Designing a minibinder against an Idiomarina adenylyltransferase

The target is a probable nicotinate-nucleotide adenylyltransferase from Idiomarina: MLRAIFGGTFDPIHRGHLTAAADLIKELGYVTIHLMPNAVPPHRSQPQANGQHRLAMIECAIEQHPHMRAEPFELNQQGPSYTAKTLRAMQKLYPDDTLAFVMGMDSLLSFDQWFEWQSILATAHLIVLPRPGYSLAEANSTINQLLSERRVTCTTELNRYAHGRIYIANTTLTDVSSTAVRDALASGSDTEISAAVMAYIQRHQLYSSPL

The starting design is a minibinder of 64 residues: KFRPSPAYRRYLERELEKVWQQLYDFFAKYDVEDPDNAPGLTPEQRRELFRLMRRQIYLEDLLD

Predicted starting complex, target first:
Amino acid sequence: MLRAIFGGTFDPIHRGHLTAAADLIKELGYVTIHLMPNAVPPHRSQPQANGQHRLAMIECAIEQHPHMRAEPFELNQQGPSYTAKTLRAMQKLYPDDTLAFVMGMDSLLSFDQWFEWQSILATAHLIVLPRPGYSLAEANSTINQLLSERRVTCTTELNRYAHGRIYIANTTLTDVSSTAVRDALASGSDTEISAAVMAYIQRHQLYSSPL
Amino acid sequence: KFRPSPAYRRYLERELEKVWQQLYDFFAKYDVEDPDNAPGLTPEQRRELFRLMRRQIYLEDLLD
């Protein structure tokens, strides 16, 4: 089975996240997508919603999506988490599955600067979501070399390899951000989240004015 | 698989906590929100970050 790890802050999860994940399921076919909220370094202001709230909002949002999972892994770790470390742990948890890591085009363009990026490719495939304002034309020589050696253009090729391939997805581009959603919630405006997530936010008084 | 004595395990746990604090201090010093997606670090700062990350993983591996 293809098991895709989709990391993000999800503060909160919104229509942009759900559309990307749903489009990947339709495009990839037999896949399970883990929506994994990242742990936030303690020096920053907390995300406005703590990790348990963010995880619960993911659960609310995906109730009608049988191929999506809310993934608590990084929230349950002590100390900092990194993709190379997380994927190594996921490989131990799912030794018979093919792992993929979901990233935006902007992340692919700087992927050669990531901690142990060669190890990431030795553990998983990369699934790259298109992002407005970013294109493969911006790739440096290292990223171009990786694409020439590893890019596949059909999902059948991902199923032939255990790891190390790069697939550029054709998912819908959305212009939704968690910051814009939080701003709309603070002002009482309509926003880009599901009714289930909205009900959770209201019940727990999340994203209200700090006063 | 490495199986430390109870006393040595406590020593390794303290060393790991020191590395966690060094990493969090680094994140605060350079305003790192996401250590994977921190393109603003100089090559020298990135080498220091990666040295701490490797030490973290080494210690966690010993304690696993």

The site consists mostly of three target loops, P41 to R44, Q78 to Y82 and W114 to E116, bordered by helical residues such as T83 and K85. The binder meets it with two helices and the loop between them. All structures and effects described here come from computation, not experiment. Each step makes replacements in the parent, meaning the best binder design so far.

Step 1. Q: True or false: a variant with F27→V and Q56→T would outperform the parent in binding the target. A: False, it is predicted to do far worse. In the first helix, F27 lies against target P41 and P80, while valine reaches only P41. In the second, Q56 hydrogen-bonds to target Y82 and the P80 backbone, while threonine only grazes Y82. Both new side chains seem too short, and the parent stays.

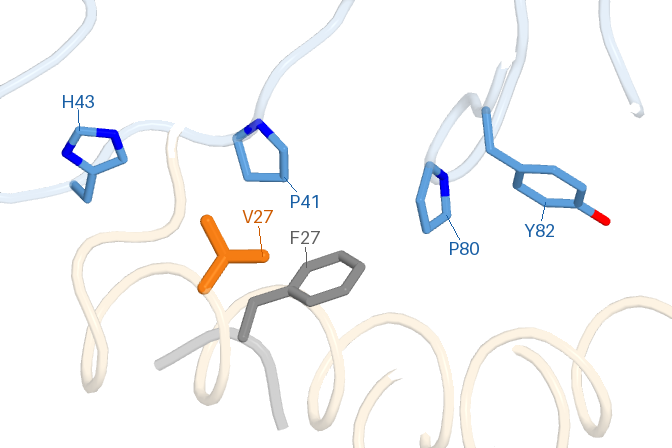
F27→V beside target P41, H43, P80 and Y82, with the old side chain in gray, the new one in orange and target residues in blue. Only one of the repeated predictions is pictured each time, with dashes for its possible hydrogen bonds; the discussion ignores those that don't recur across predictions.

Step 2. Q: Which way does predicted affinity move with D36→F and D61→Y? A: Sharply downward, so neither is kept. In the binder's loop, D36 hydrogen-bonds to both the side chain and backbone of target T83, which a phenyl ring cannot do. D61, in the second helix, has no stable contact. That makes position 36 the likelier cause, but the variant cannot be placed reliably on the target, so its contacts are unknown.

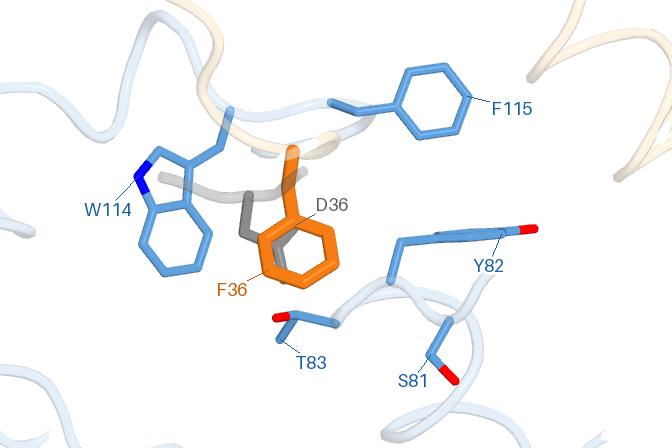
D36→F near target Y82, T83, W114 and F115.

Step 3. Q: Do N37→D and F50→H leave binding intact? A: Yes, and they are predicted to improve it. Loop residue N37 has no lasting partner, whereas aspartate hydrogen-bonds to target S107 and rests against W114. In the second helix, histidine keeps F50's contact with target F115 but gives up W114. The new hydrogen bond plausibly helps, though neither replacement is tested alone. Both enter the new parent.

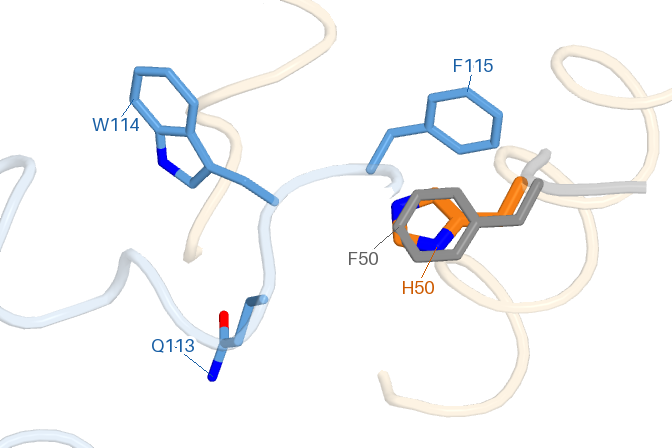
F50→H near target Q113, W114 and F115.

Step 4. Q: Could H50→F and M53→K strengthen the binder's hold? A: No, they are expected to weaken it, and both are dropped. The restored phenylalanine touches target F115, as histidine does. Lysine, also in the second helix, takes methionine's place against target Y82 and F115, where a charge may be costly to shield from water. Binder D37 also loses its bond to target S107.

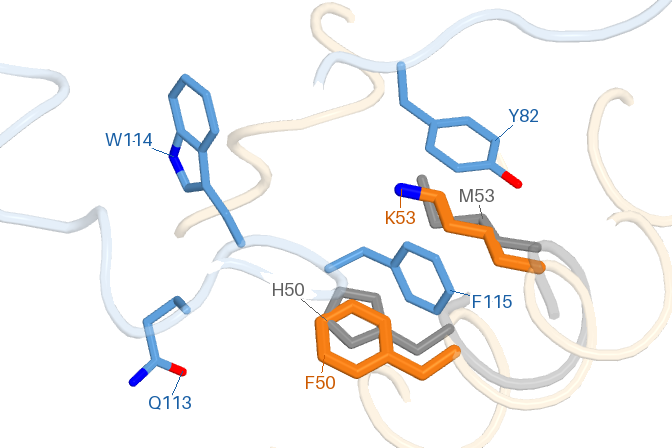
H50→F and M53→K near target Y82, W114 and F115.

Step 5. Q: Do R46→E and M53→Q make the binder stickier? A: No, it is modelled as less sticky, so the parent stands. R46, in the second helix, hydrogen-bonds to target Q113, and glutamate loses that contact. Glutamine at 53 still meets target Y82 and F115, but its polar amide may suit those rings less well. The bond from binder D37 to target S107 disappears again.

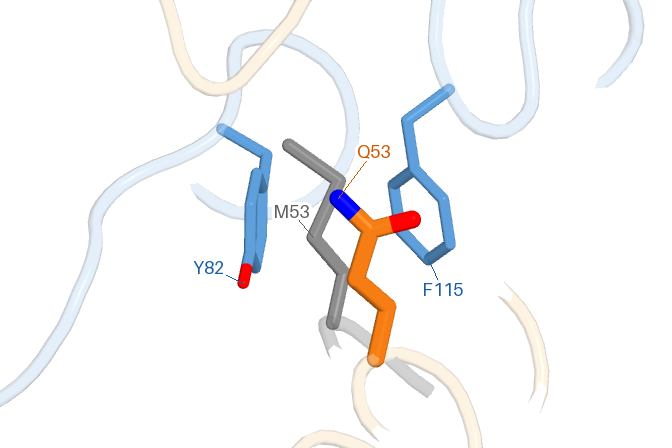
M53→Q near target Y82 and F115.

Step 6. Q: Judge the variant with V32→H and Q56→F: does binding drop? A: Yes, predicted binding drops steeply, and the variant is set aside. Loop position 32 merely trades a faint touch on target H43 for one on P41. Phenylalanine at 56 lies against target G79 and P80 but cannot supply glutamine's hydrogen bonds. Binder Y24 and F27 also lose target P80, suggesting that the ring crowds the first helix.

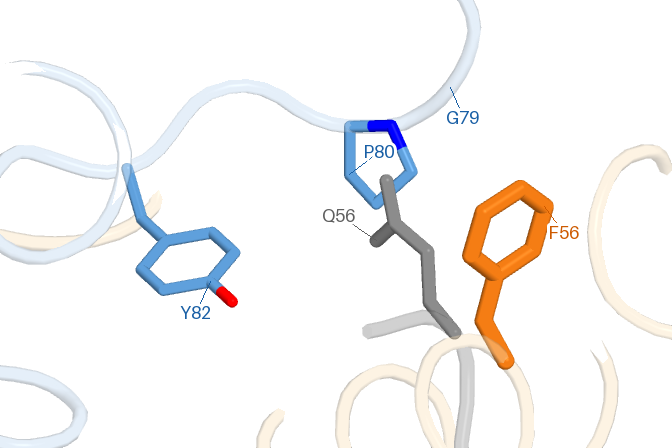
Q56→F near target G79, P80 and Y82.

Step 7. Q: True or false: E33→N with D36→E would outperform the parent. A: False, the pair is computed to fall far short and is discarded. In this parent, loop residue E33 has no settled contact, and asparagine only brushes target P41. Glutamate at 36 keeps the bonds to target T83, yet binder P35 loses its contact with target Y82, and binder Q56 its hydrogen bond to that residue. The longer side chain may shift the loop.

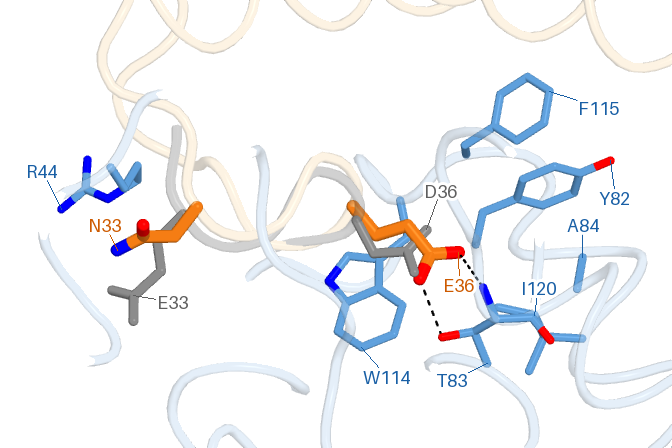
D36→E and E33→N near target R44, Y82, T83 and W114.

Step 8. Q: In which direction do W20→Y and D36→E move affinity? A: Downward in the prediction, leaving the parent unchanged. In the first helix, tyrosine covers target Q78, G79 and P80 as tryptophan does, adding a hydrogen bond to the Q78 backbone. Binder E36 again holds target T83, while binder Y24 loses target P41. These contacts do not clearly explain the decline, though D36→E is shared with the previous step.

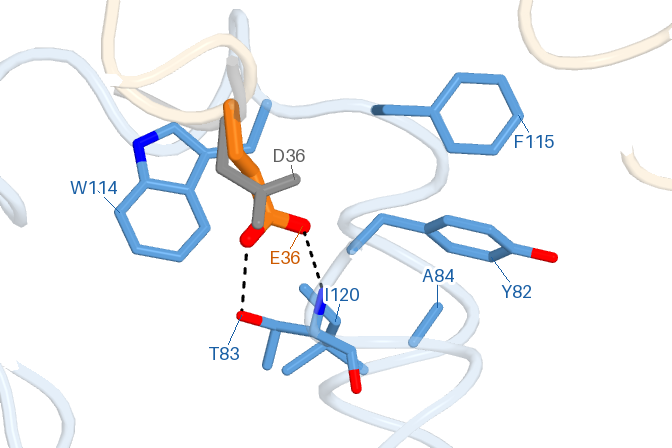
D36→E near target Y82, T83, W114 and F115.

Step 9. Q: Does binding stay intact with R46→Y and Q56→L? A: No, it is predicted to suffer badly, so neither is retained. Tyrosine touches target Q113 without arginine's hydrogen bond. Leucine, close to glutamine in size, touches target P80 but cannot hydrogen-bond to it or to Y82, and binder L23 and Y24 lose that proline too. Filling the space at 56 appears to be insufficient.

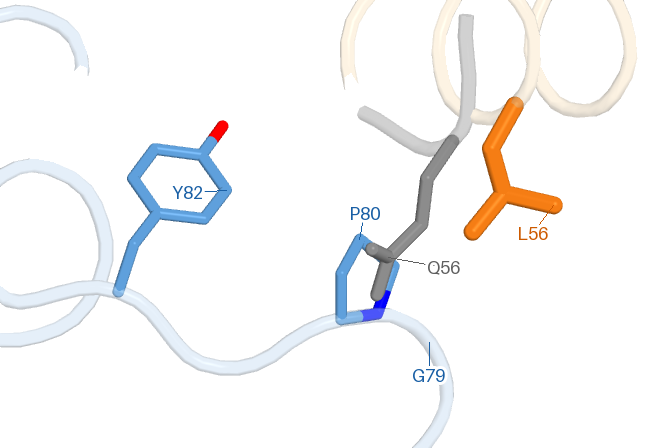
Q56→L near target G79, P80 and Y82.

Step 10. Q: Could L23→K and F27→R boost binding? A: No, they are expected to reduce it greatly, and the parent remains. Lysine preserves L23's contact with target P80, but arginine loses F27's contact there and scarcely reaches target P41. Binder P35 and Q56 also lose interactions with target Y82. Charged, flexible side chains on this face of the first helix are probably a poor match for proline rings.

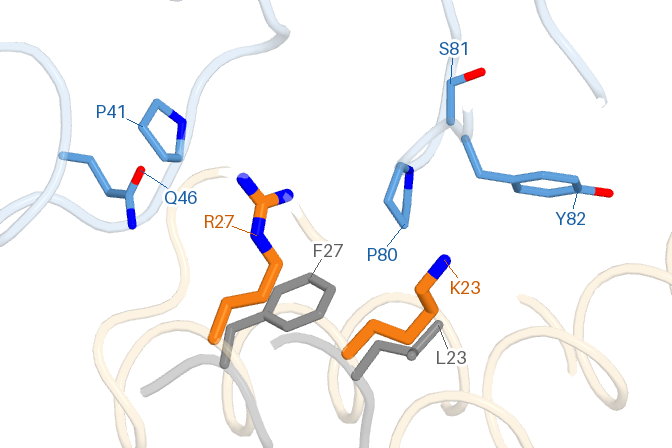
F27→R and L23→K near target P41, P80 and Y82.

Step 11. Q: Is the binder stickier with P35→K and E60→A? A: No, it is modelled as much less sticky, and both are rejected. Lysine in the loop keeps proline's contact with target Y82 and adds a salt bridge to target E74. Alanine in the second helix removes E60's salt bridge to target K85. Losing that bridge, or proline's stiffening of the loop, may outweigh the gain.

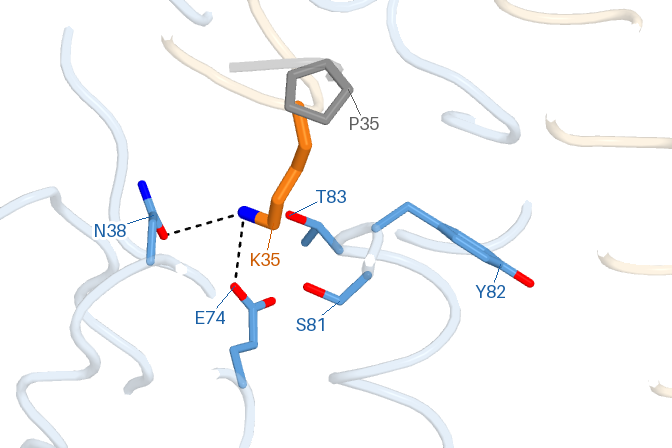
P35→K near target E74, S81 and Y82.

Step 12. Q: Consider D36→E with P39→E: does binding fall? A: Yes, computed binding falls a long way, so the parent carries on. Loop position 39 only skims target S110 and Q113 with either side chain. E36 keeps target T83 and gains a backbone hydrogen bond to target F115, but binder P35 and D37 lose target Y82 and S107, respectively. A longer side chain and a missing proline may together reshape the loop.

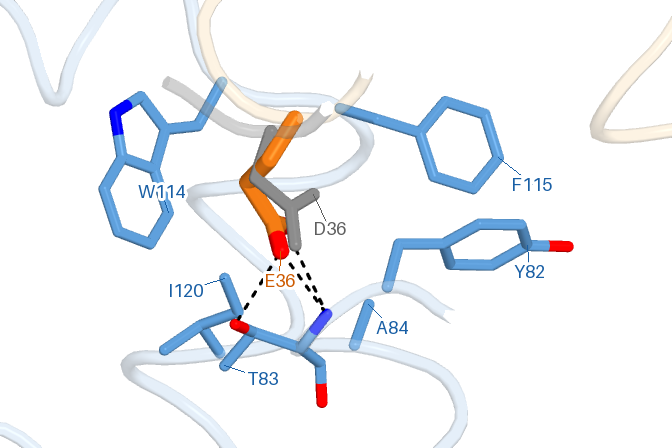
D36→E beside target Y82, T83, W114 and F115.

Step 13. Q: True or false: E33→K with Q56→V would bind better than the parent. A: False, it is predicted to bind far worse and is not kept. Position 33 has no persistent contact before or after the charge reversal. Valine at 56 loses all of glutamine's contacts with target P80 and Y82, and binder P35 also leaves that tyrosine. Position 56 is the stronger suspect.

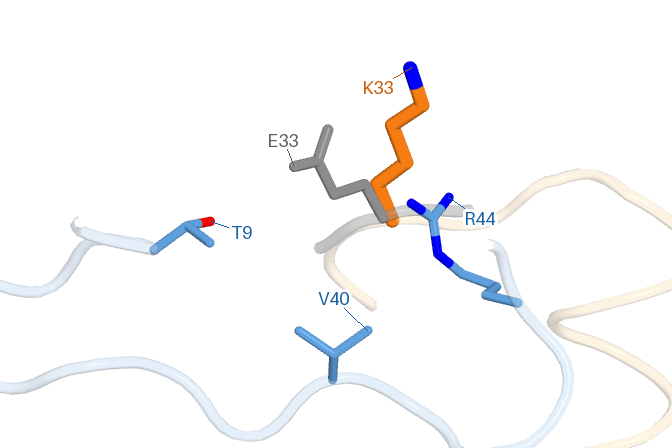
E33→K near target T9, V40 and R44.

Step 14. Q: Where does affinity go with D36→Q and D37→I? A: Downward, as modelled, so both aspartates stay. Glutamine preserves the bonds to target T83 and adds bonds to F115, but no longer lies against Y82. Isoleucine keeps target W114 and cannot hydrogen-bond to S107. Binder R46 also loses target Q113. New salt bridges from binder R54, D61 and D64 apparently fail to compensate.

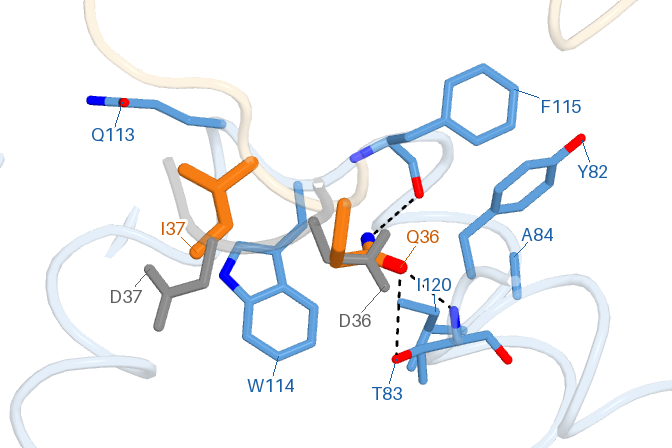
D36→Q and D37→I near target Y82, T83, W114 and F115.

Step 15. Q: Do W20→Y and M53→A leave binding intact? A: Yes, and predicted binding improves. Tyrosine still covers target Q78, G79 and P80, and alanine still touches target Y82 and F115, while binder Y24 loses target P41. The contacts offer no clear reason for the gain. Smaller side chains may fit with less strain, and alanine favors a helix, but neither replacement can take sole credit. Both pass into the new parent.

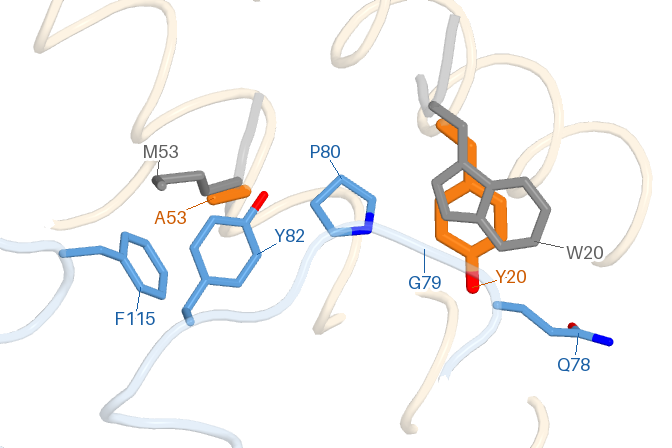
W20→Y and M53→A near target Q78, G79, P80, Y82 and F115.

Step 16. Q: Could A38→L and E60→R tighten binding? A: No, they are expected to weaken it severely, and neither is adopted. Loop residue A38 lightly touches target Q113, and leucine may be too bulky there. Arginine puts a positive charge where E60 pairs with target K85, inviting repulsion. Both ideas are tentative, since no dependable bound arrangement emerges for this variant.

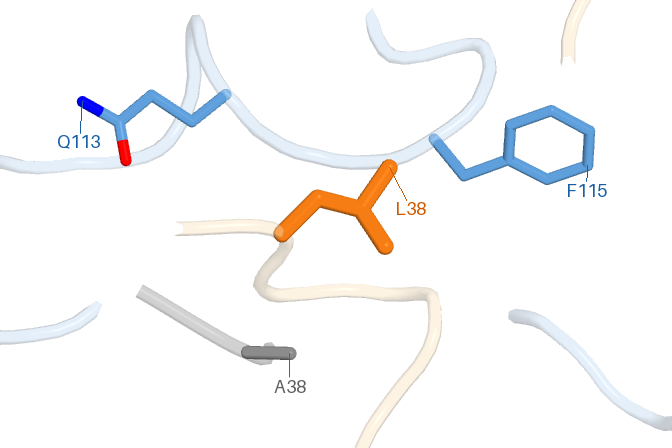
A38→L near target Q113 and F115.

Step 17. Q: Do P35→S and E60→R make the binder stickier? A: No, it is predicted to be far less sticky, so the parent holds. Serine keeps the contact with target Y82 and adds a hydrogen bond to the backbone of target S81, but lacks proline's rigidity. Arginine loses the bridge to target K85 and only grazes Q77 and Q78. As in step 11, either the lost proline or the lost bridge could be responsible.

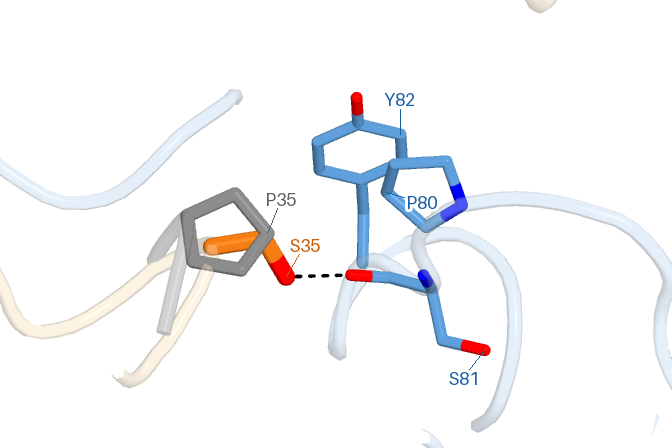
P35→S near target P80, S81 and Y82.

The best design overall comes from step 15. It carries W20→Y, N37→D, F50→H and M53→A, and is predicted to bind far better than the starting design.

Its sequence is: KFRPSPAYRRYLERELEKVYQQLYDFFAKYDVEDPDDAPGLTPEQRRELHRLARRQIYLEDLLD

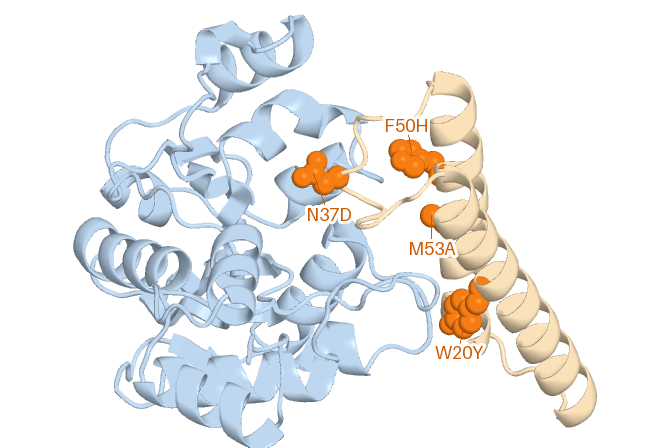
The final complex, with the target in pale blue, the binder in pale orange and the side chains that differ from the start as orange spheres.

What does this target want from a binder? Because the replacements come in pairs, the preferences of single positions are inferred. Along the first helix, the predictions favor aromatic and nonpolar side chains, Y20, L23, Y24 and F27, gathered around target P80 and reaching target P41 and P42. In the loop, they favor P35 against target Y82, followed by the short hydrogen-bonding aspartates D36 and D37 for target T83 and S107. Binder D31 and E33 pair with target R44 in the final model, though their value is not isolated.

Along the second helix, the predictions favor Q56, whose amide links target Y82 and the P80 backbone, and a negative charge at 60 opposite target K85. Binder R46 supplies a hydrogen bond to target Q113, while binder H50 and the small, nonpolar A53 sit against target F115.

The predictions disfavor short or nonpolar substitutes for binder Q56, larger residues at 36, valine or arginine at 27, lysine or glutamine at 53, and giving up P35 together with E60. They favor preserving this network over adding contacts at its expense.